Designing a minibinder for a HicB family nuclease

The surface this binder covers has two parts: a set of strands bearing aromatic, aliphatic and acidic side chains, and a neighbouring helix that mixes charged and hydrophobic ones. It belongs to a bacterial protein, a putative RNase H-like HicB family nuclease. The binder is a helical miniprotein of 67 residues, whose second helix lies mainly against the target's helix and whose third crosses the strands.

The target sequence is: MEYHFEIFEEEDGGFWAESVELKGCLSDGKTLEELKSRLEDALNLYLNEPPGSSQVFPLPDKKLDRDERYIRIPVQPNIAFALLVRHYRISRNLTLEQAQKRIGLKNRNSYVRLETPGNPTMESISLVKKAFPEINLNDCF

The starting binder is: MVEEVVEILADEGYPMAVLARGRELAREMAALGITDPEEAARLIRPGVEEYLKKVEELLARRARRRQ

A model of the two together, with the target as the first chain:
Amino acid sequence: MEYHFEIFEEEDGGFWAESVELKGCLSDGKTLEELKSRLEDALNLYLNEPPGSSQVFPLPDKKLDRDERYIRIPVQPNIAFALLVRHYRISRNLTLEQAQKRIGLKNRNSYVRLETPGNPTMESISLVKKAFPEINLNDCF
Amino acid sequence: MVEEVVEILADEGYPMAVLARGRELAREMAALGITDPEEAARLIRPGVEEYLKKVEELLARRARRRQ
């Protein structure tokens, strides 16, 4: 999963960039290398929601992958997985309880952990994929 | 301690771009051996405020150029 950033040059020779999809997700750097490292930190902080958050982020606009004006910055896989699970729950208008029951989990807190950046088990990932077949797990990597 | 500093700054209403820089500054305080998140937040506040002004200036300059 990669979000798109528009790069701008500063008058003093430095750089800054802001995400096209995620308003306010930006950073700066003296070099493009420093900029990319800082953008990765900013992006993953921007998307790292606490347990029980209701925040829904737009998915990356893959149409922009072919636009040379933008660089792509990766999301950490654990953050990407949690974001996708929440996105598809809300796209189906499911409550946390309804999603818990759809996946076959015993309690709501077990489900909330799947929408929270973490370290899900392979069994949990399998249950999620079975309940939400539209999720492309390759998008997490 | 670093994540606690970020939470202190978030509670004070700083934008996410500023929080990301605040995290970087908090890591520098941890490297200096500072363990109290309230002390670390106080020590980095001038740098956090300076970066906030830079972000505001960058966004204002971008807005003028897109007109």

Every structure and every change in binding described here is computed, not measured.

Binder L19, in helix 2, only grazes target L45. Does L19S make the binder stick better to the target? No, predicted binding is worse, and the starting design remains the running best. The mutant has no reliable placement on the target. Since leucine makes so little contact, its role may be to support the binder's own fold, which a small polar serine would do poorly.

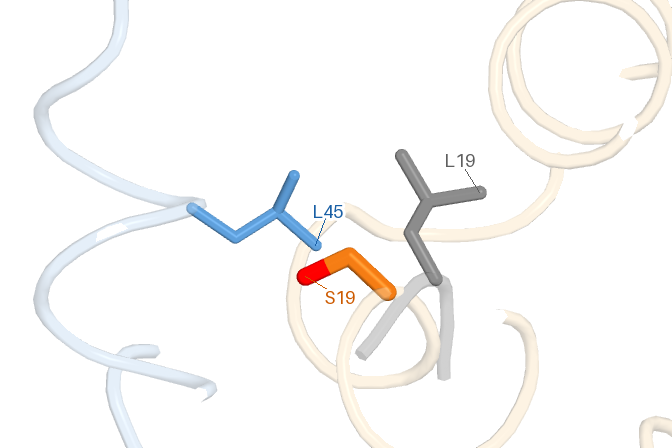
L19S laid onto the earlier design's pose near target L45, with the old side chain gray, the new one orange and the target blue. Dashes in these pictures mark polar contacts in a single prediction; a bond that most other predictions lack is treated as absent in the text.

Binder M16, also in helix 2, rests against target L45 and Y46. Would M16Q be a step backward? No, it is a predicted step forward, and this mutant becomes the running best. Glutamine keeps the contact with Y46 and gives up L45. Elsewhere, binder R21 loses its salt bridge to target D28, and binder E24 comes near the like-charged target D41. These contacts do not explain the gain, though an amide may suit a partly exposed site.

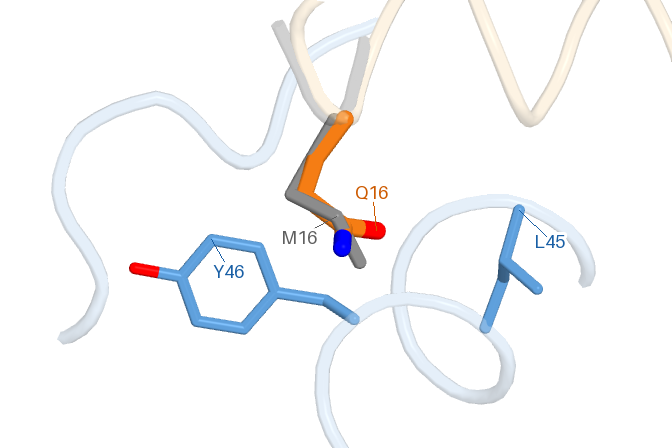
M16Q beside target L45 and Y46.

In helix 3, binder L59 leans on target L26. Is the L59R mutant at least as good as the running best? No, it is predicted to fall far short, and leucine stays. No convincing bound arrangement emerges. In this design, the hydrophobic contact with L26 may be a support that a charged side chain cannot replace.

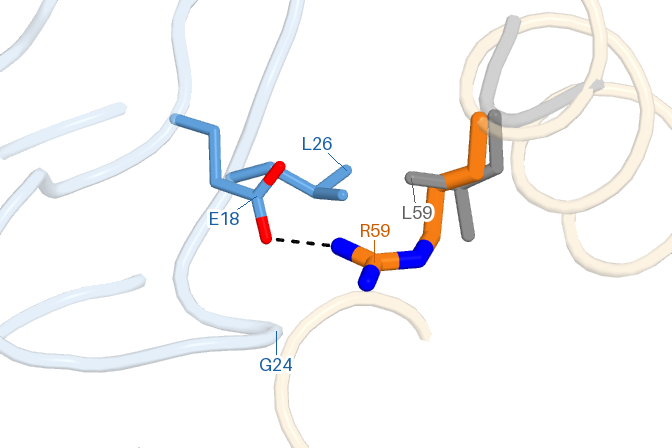
L59R with target E18, G24 and L26.

Binder E24, in helix 2, forms a salt bridge with target R38 while sitting near target D41. How does E24A change binding? It sharply erodes predicted binding and is dropped. The complex can no longer be modelled with confidence, suggesting that the attraction to R38 is worth more than relief from the repulsion with D41.

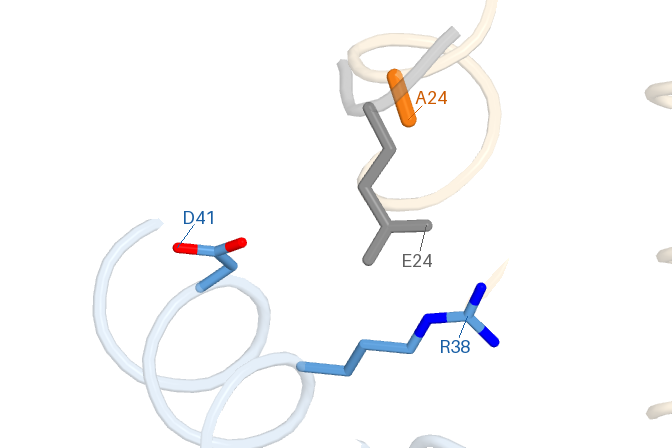
E24A with target R38 and D41.

Binder R62, in helix 3, lies against target F8 and W16 and forms a salt bridge with target E18. Does R62N compromise recognition of the target? No, predicted recognition is essentially unaffected, and the running best keeps arginine. Asparagine still touches both rings and hydrogen-bonds to E18, while binder R65 gains contact with F8. A neutral polar partner for E18 appears to be enough here.

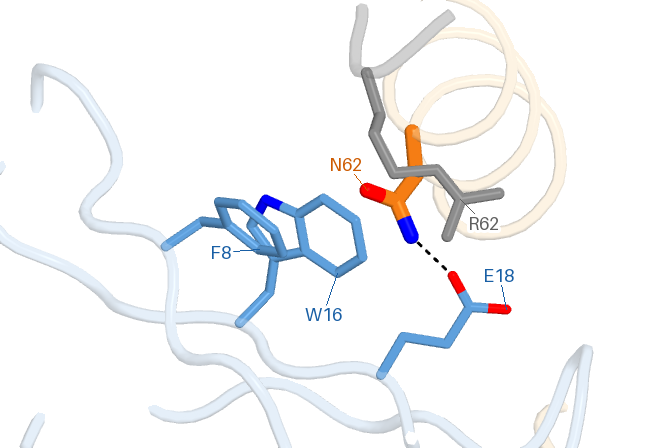
R62N with target F8, W16 and E18.

The replacement R62F puts a ring in place of that same arginine, the partner of target F8, W16 and E18. Does it make the binder stick better? No, computed binding is far worse, so arginine stays. The mutant finds no dependable pose. Phenylalanine might seem a good neighbour for aromatic rings, but unlike arginine or asparagine it cannot hydrogen-bond to E18, and may leave that charge covered without a partner.

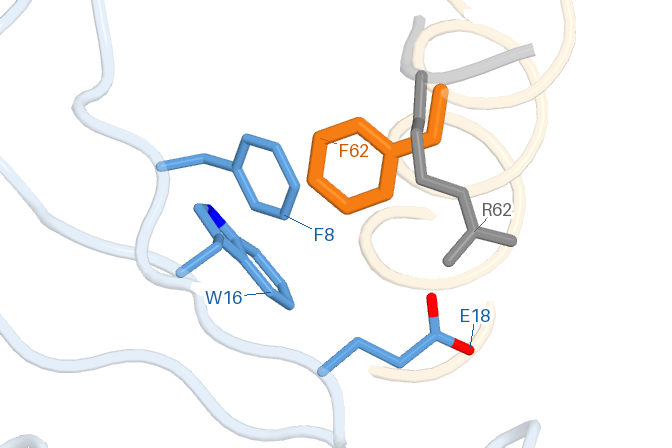
R62F with target F8, W16 and E18.

The next mutant combines Q16V and A20E in helix 2 with K54R and R62K in helix 3. Beforehand, binder Q16 touches target Y46, binder A20 sits against target A42, binder K54 touches and pairs with target D28, and binder R62 meets target F8, W16 and E18. Would this set be a step backward? Yes, predicted binding worsens, and none of it is carried forward.

Binder V16 touches target L45 and Y46, binder R54 keeps the salt bridge to D28, and binder K62 keeps arginine's partners. Binder E20 hydrogen-bonds to target S27 and presses against target R38, A42 and the like-charged D41. Binder Y51 gains a hydrogen bond to R38 and binder R65 reaches F8, while D41 loses both its salt bridge with binder R27 and its closeness to binder E24. Placing an acid beside D41 is a plausible cause, but no replacement is tested alone.

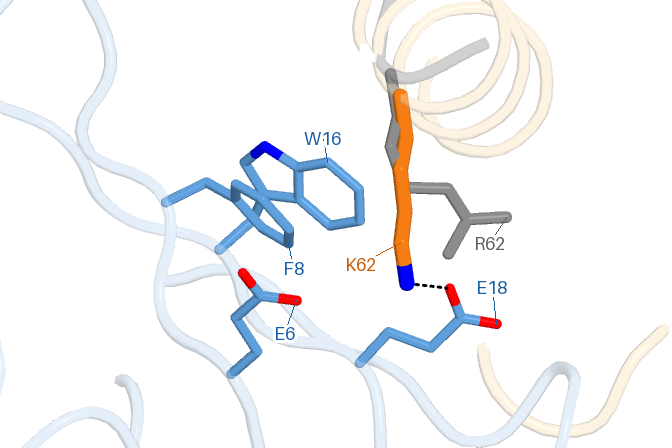
R62K with target E6, F8, W16 and E18.

L59F enlarges the helix 3 leucine that rests on target L26. Does this mutant at least match the running best? No, it falls short in the prediction and is set aside. Its position on the target is uncertain. Phenylalanine is also hydrophobic, so the difficulty may be fitting a rigid ring where leucine sits.

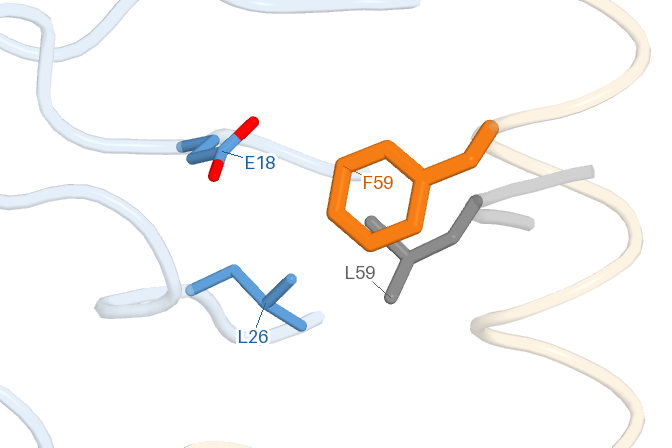
L59F with target E18 and L26.

Back in helix 2, binder L19 makes only glancing contact with target L45. What does L19E do to binding? It severely erodes modelled binding, and leucine is retained. No trustworthy pose is found. Both serine and glutamate fare poorly here, which fits a need for a hydrophobic side chain, with a buried charge likely to be especially costly.

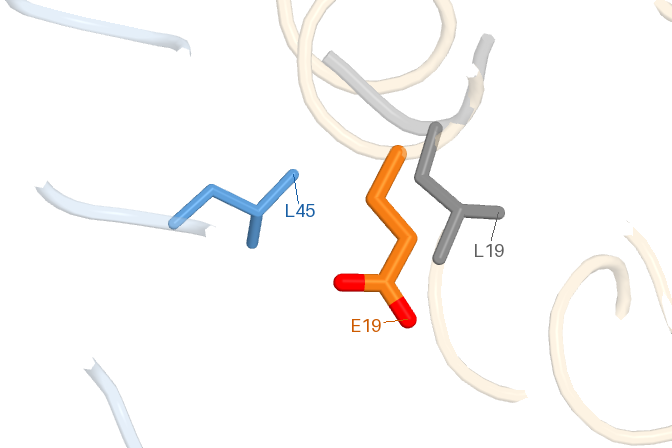
L19E laid onto the earlier design's pose near target L45.

Binder L58, in helix 3, sits against target W16. Does L58Y compromise recognition? No, predicted recognition improves greatly, making this the running best. Tyrosine contacts target F8, W16 and E18 and hydrogen-bonds to E18. Binder Y51, K54 and V55 now also meet W16, while binder K54, L59 and R62 lose their packing against target D28, L26 and W16, respectively. Tyrosine probably suits this patch because it offers a ring to the aromatic residues and a hydroxyl to the acid.

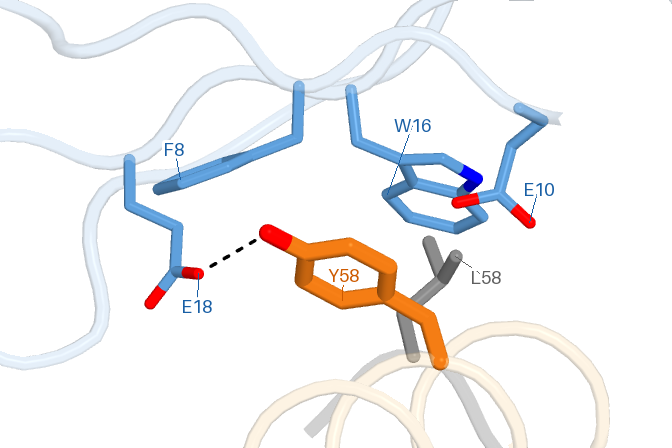
L58Y with target F8, E10, W16 and E18.

With Y58 in place, binder L59 only brushes target E18 and L26. Does L59R make this binder stick better? Yes, it improves predicted binding and joins the running best. Arginine forms a salt bridge with E18, which Y58 no longer contacts. Binder A17 gains a backbone-to-backbone hydrogen bond with target G24, and binder R65 touches target F8 and hydrogen-bonds to the backbone of target E9. Binder K54 loses its salt bridge to target D28.

The same replacement is very damaging in the design with L58. Tyrosine seems to reseat the helix so that the leucine at 59 becomes dispensable, freeing that position to pair with E18.

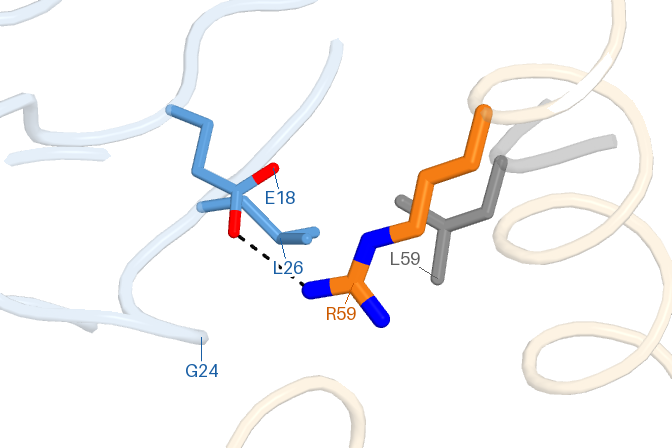
L59R with target E18, G24 and L26.

Binder E24 still pairs with target R38 and lies near target D41. Would E24Y be a step backward? Yes, predicted binding worsens greatly, and glutamate stays. The mutant cannot be placed reliably on the target. Alanine and tyrosine differ widely in size but both remove the charge, which points to the salt bridge as the important feature.

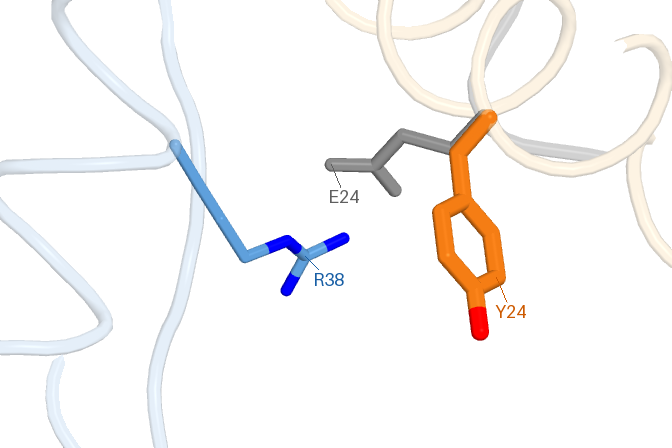
E24Y laid onto the earlier design's pose near target R38.

Binder E3, in helix 1, scarcely reaches target L45. Does E3M clear the bar set by the running best? No, it is computed to fall far short and is discarded. Methionine makes the same faint contact, so the interface offers no explanation for the loss.

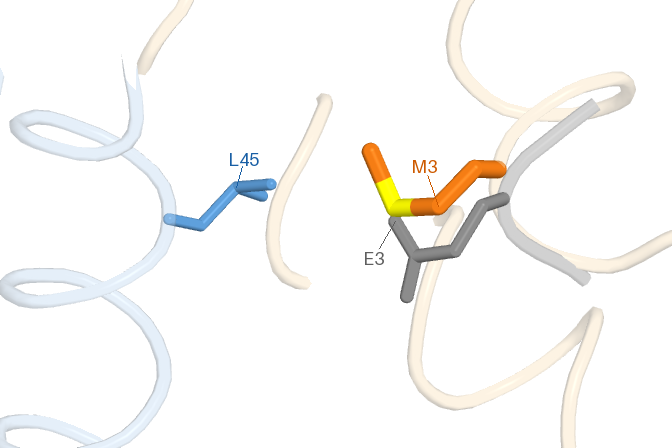
E3M near target L45.

Binder E28, in helix 2, has no lasting contact with the target. How does E28Q change binding? It strongly erodes predicted binding and is not kept. Glutamine makes no lasting contact either, and the only difference is that binder E24 is no longer close to target D41. That does not account for the result, although charge interactions within the binder might.

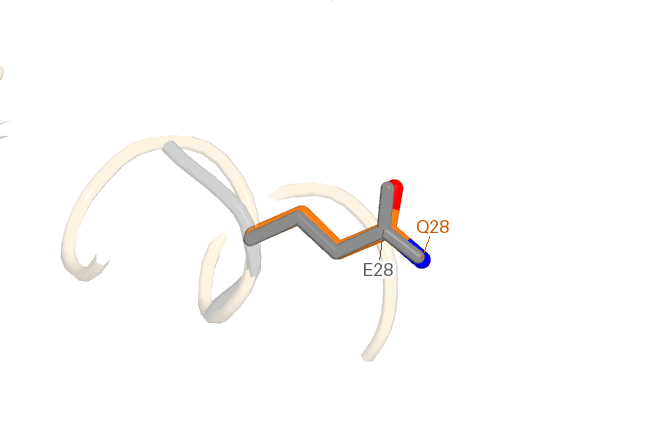
E28Q, with no target residue close enough to draw.

Binder I34 lies in a loop and makes no consistent contact with the target. Does I34V compromise recognition? No, predicted recognition stays about the same, and the running best keeps isoleucine. Valine also stays clear of the target, and as a similar branched side chain it probably fills the same role.

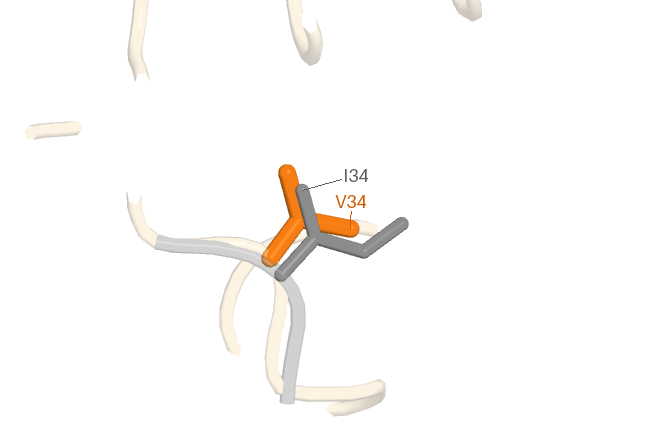
I34V, with no target residue close enough to draw.

Another mutant combines E7Q and A10K in helix 1 with K53R and A63E in helix 3, all at binder positions without steady target contact. Do these replacements make the binder stick better? Yes, predicted binding improves, and all are carried forward. None of the new side chains holds on to the target, though binder R61 gains contact with target F8. The effect may be indirect, through helix stability or charge distribution, and cannot be credited to any single replacement.

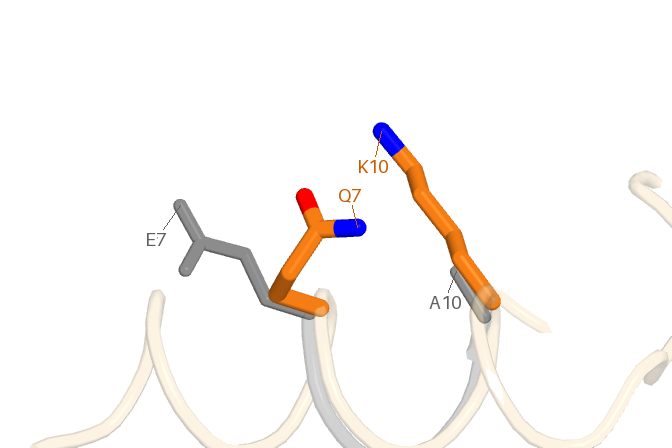
E7Q and A10K, with no target residue close enough to draw.

That mutant is the best design overall. It carries E7Q, A10K, M16Q, K53R, L58Y, L59R and A63E, is predicted to bind far better than the start, and has a confidently modelled interface.

Its sequence is: MVEEVVQILKDEGYPQAVLARGRELAREMAALGITDPEEAARLIRPGVEEYLRKVEEYRARRERRRQ

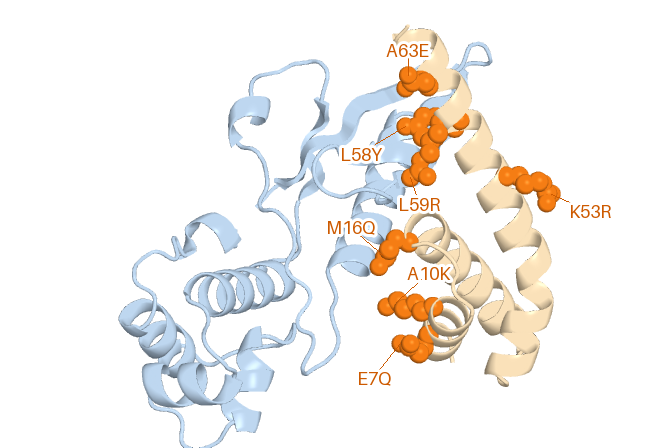
The final complex, with the target pale blue, the binder pale orange and the side chains that differ from the start as orange spheres.

Over this target's strands, the predictions favor a binder that covers F8 and W16 while giving the nearby acids polar partners. Tyrosine at binder position 58 is central, with binder Y51, K54 and V55 also gathered around W16, and Y51 hydrogen-bonding to target D28. Arginines serve the rest of this patch: binder R59 and R62 pair with target E18, binder R61 with target E10 and binder R66 with target E6, while binder R65 lies against F8. Position 62 tolerates asparagine, and arginine at 59 is favored only once Y58 is present.

On the binder's second helix, the predictions favor glutamate at 24 opposite target R38, glutamine at 16 against target Y46, and leucine at 19. The best model also keeps binder R27 paired with target D41, and small alanines at 17 and 20 where the helix lies close to the target. The predictions argue against removing the charge at 24, making 19 polar, or placing phenylalanine at 62 or, at least alongside L58, at 59. They also favor keeping binder E3 and E28, which appear to matter despite making little or no contact with the target.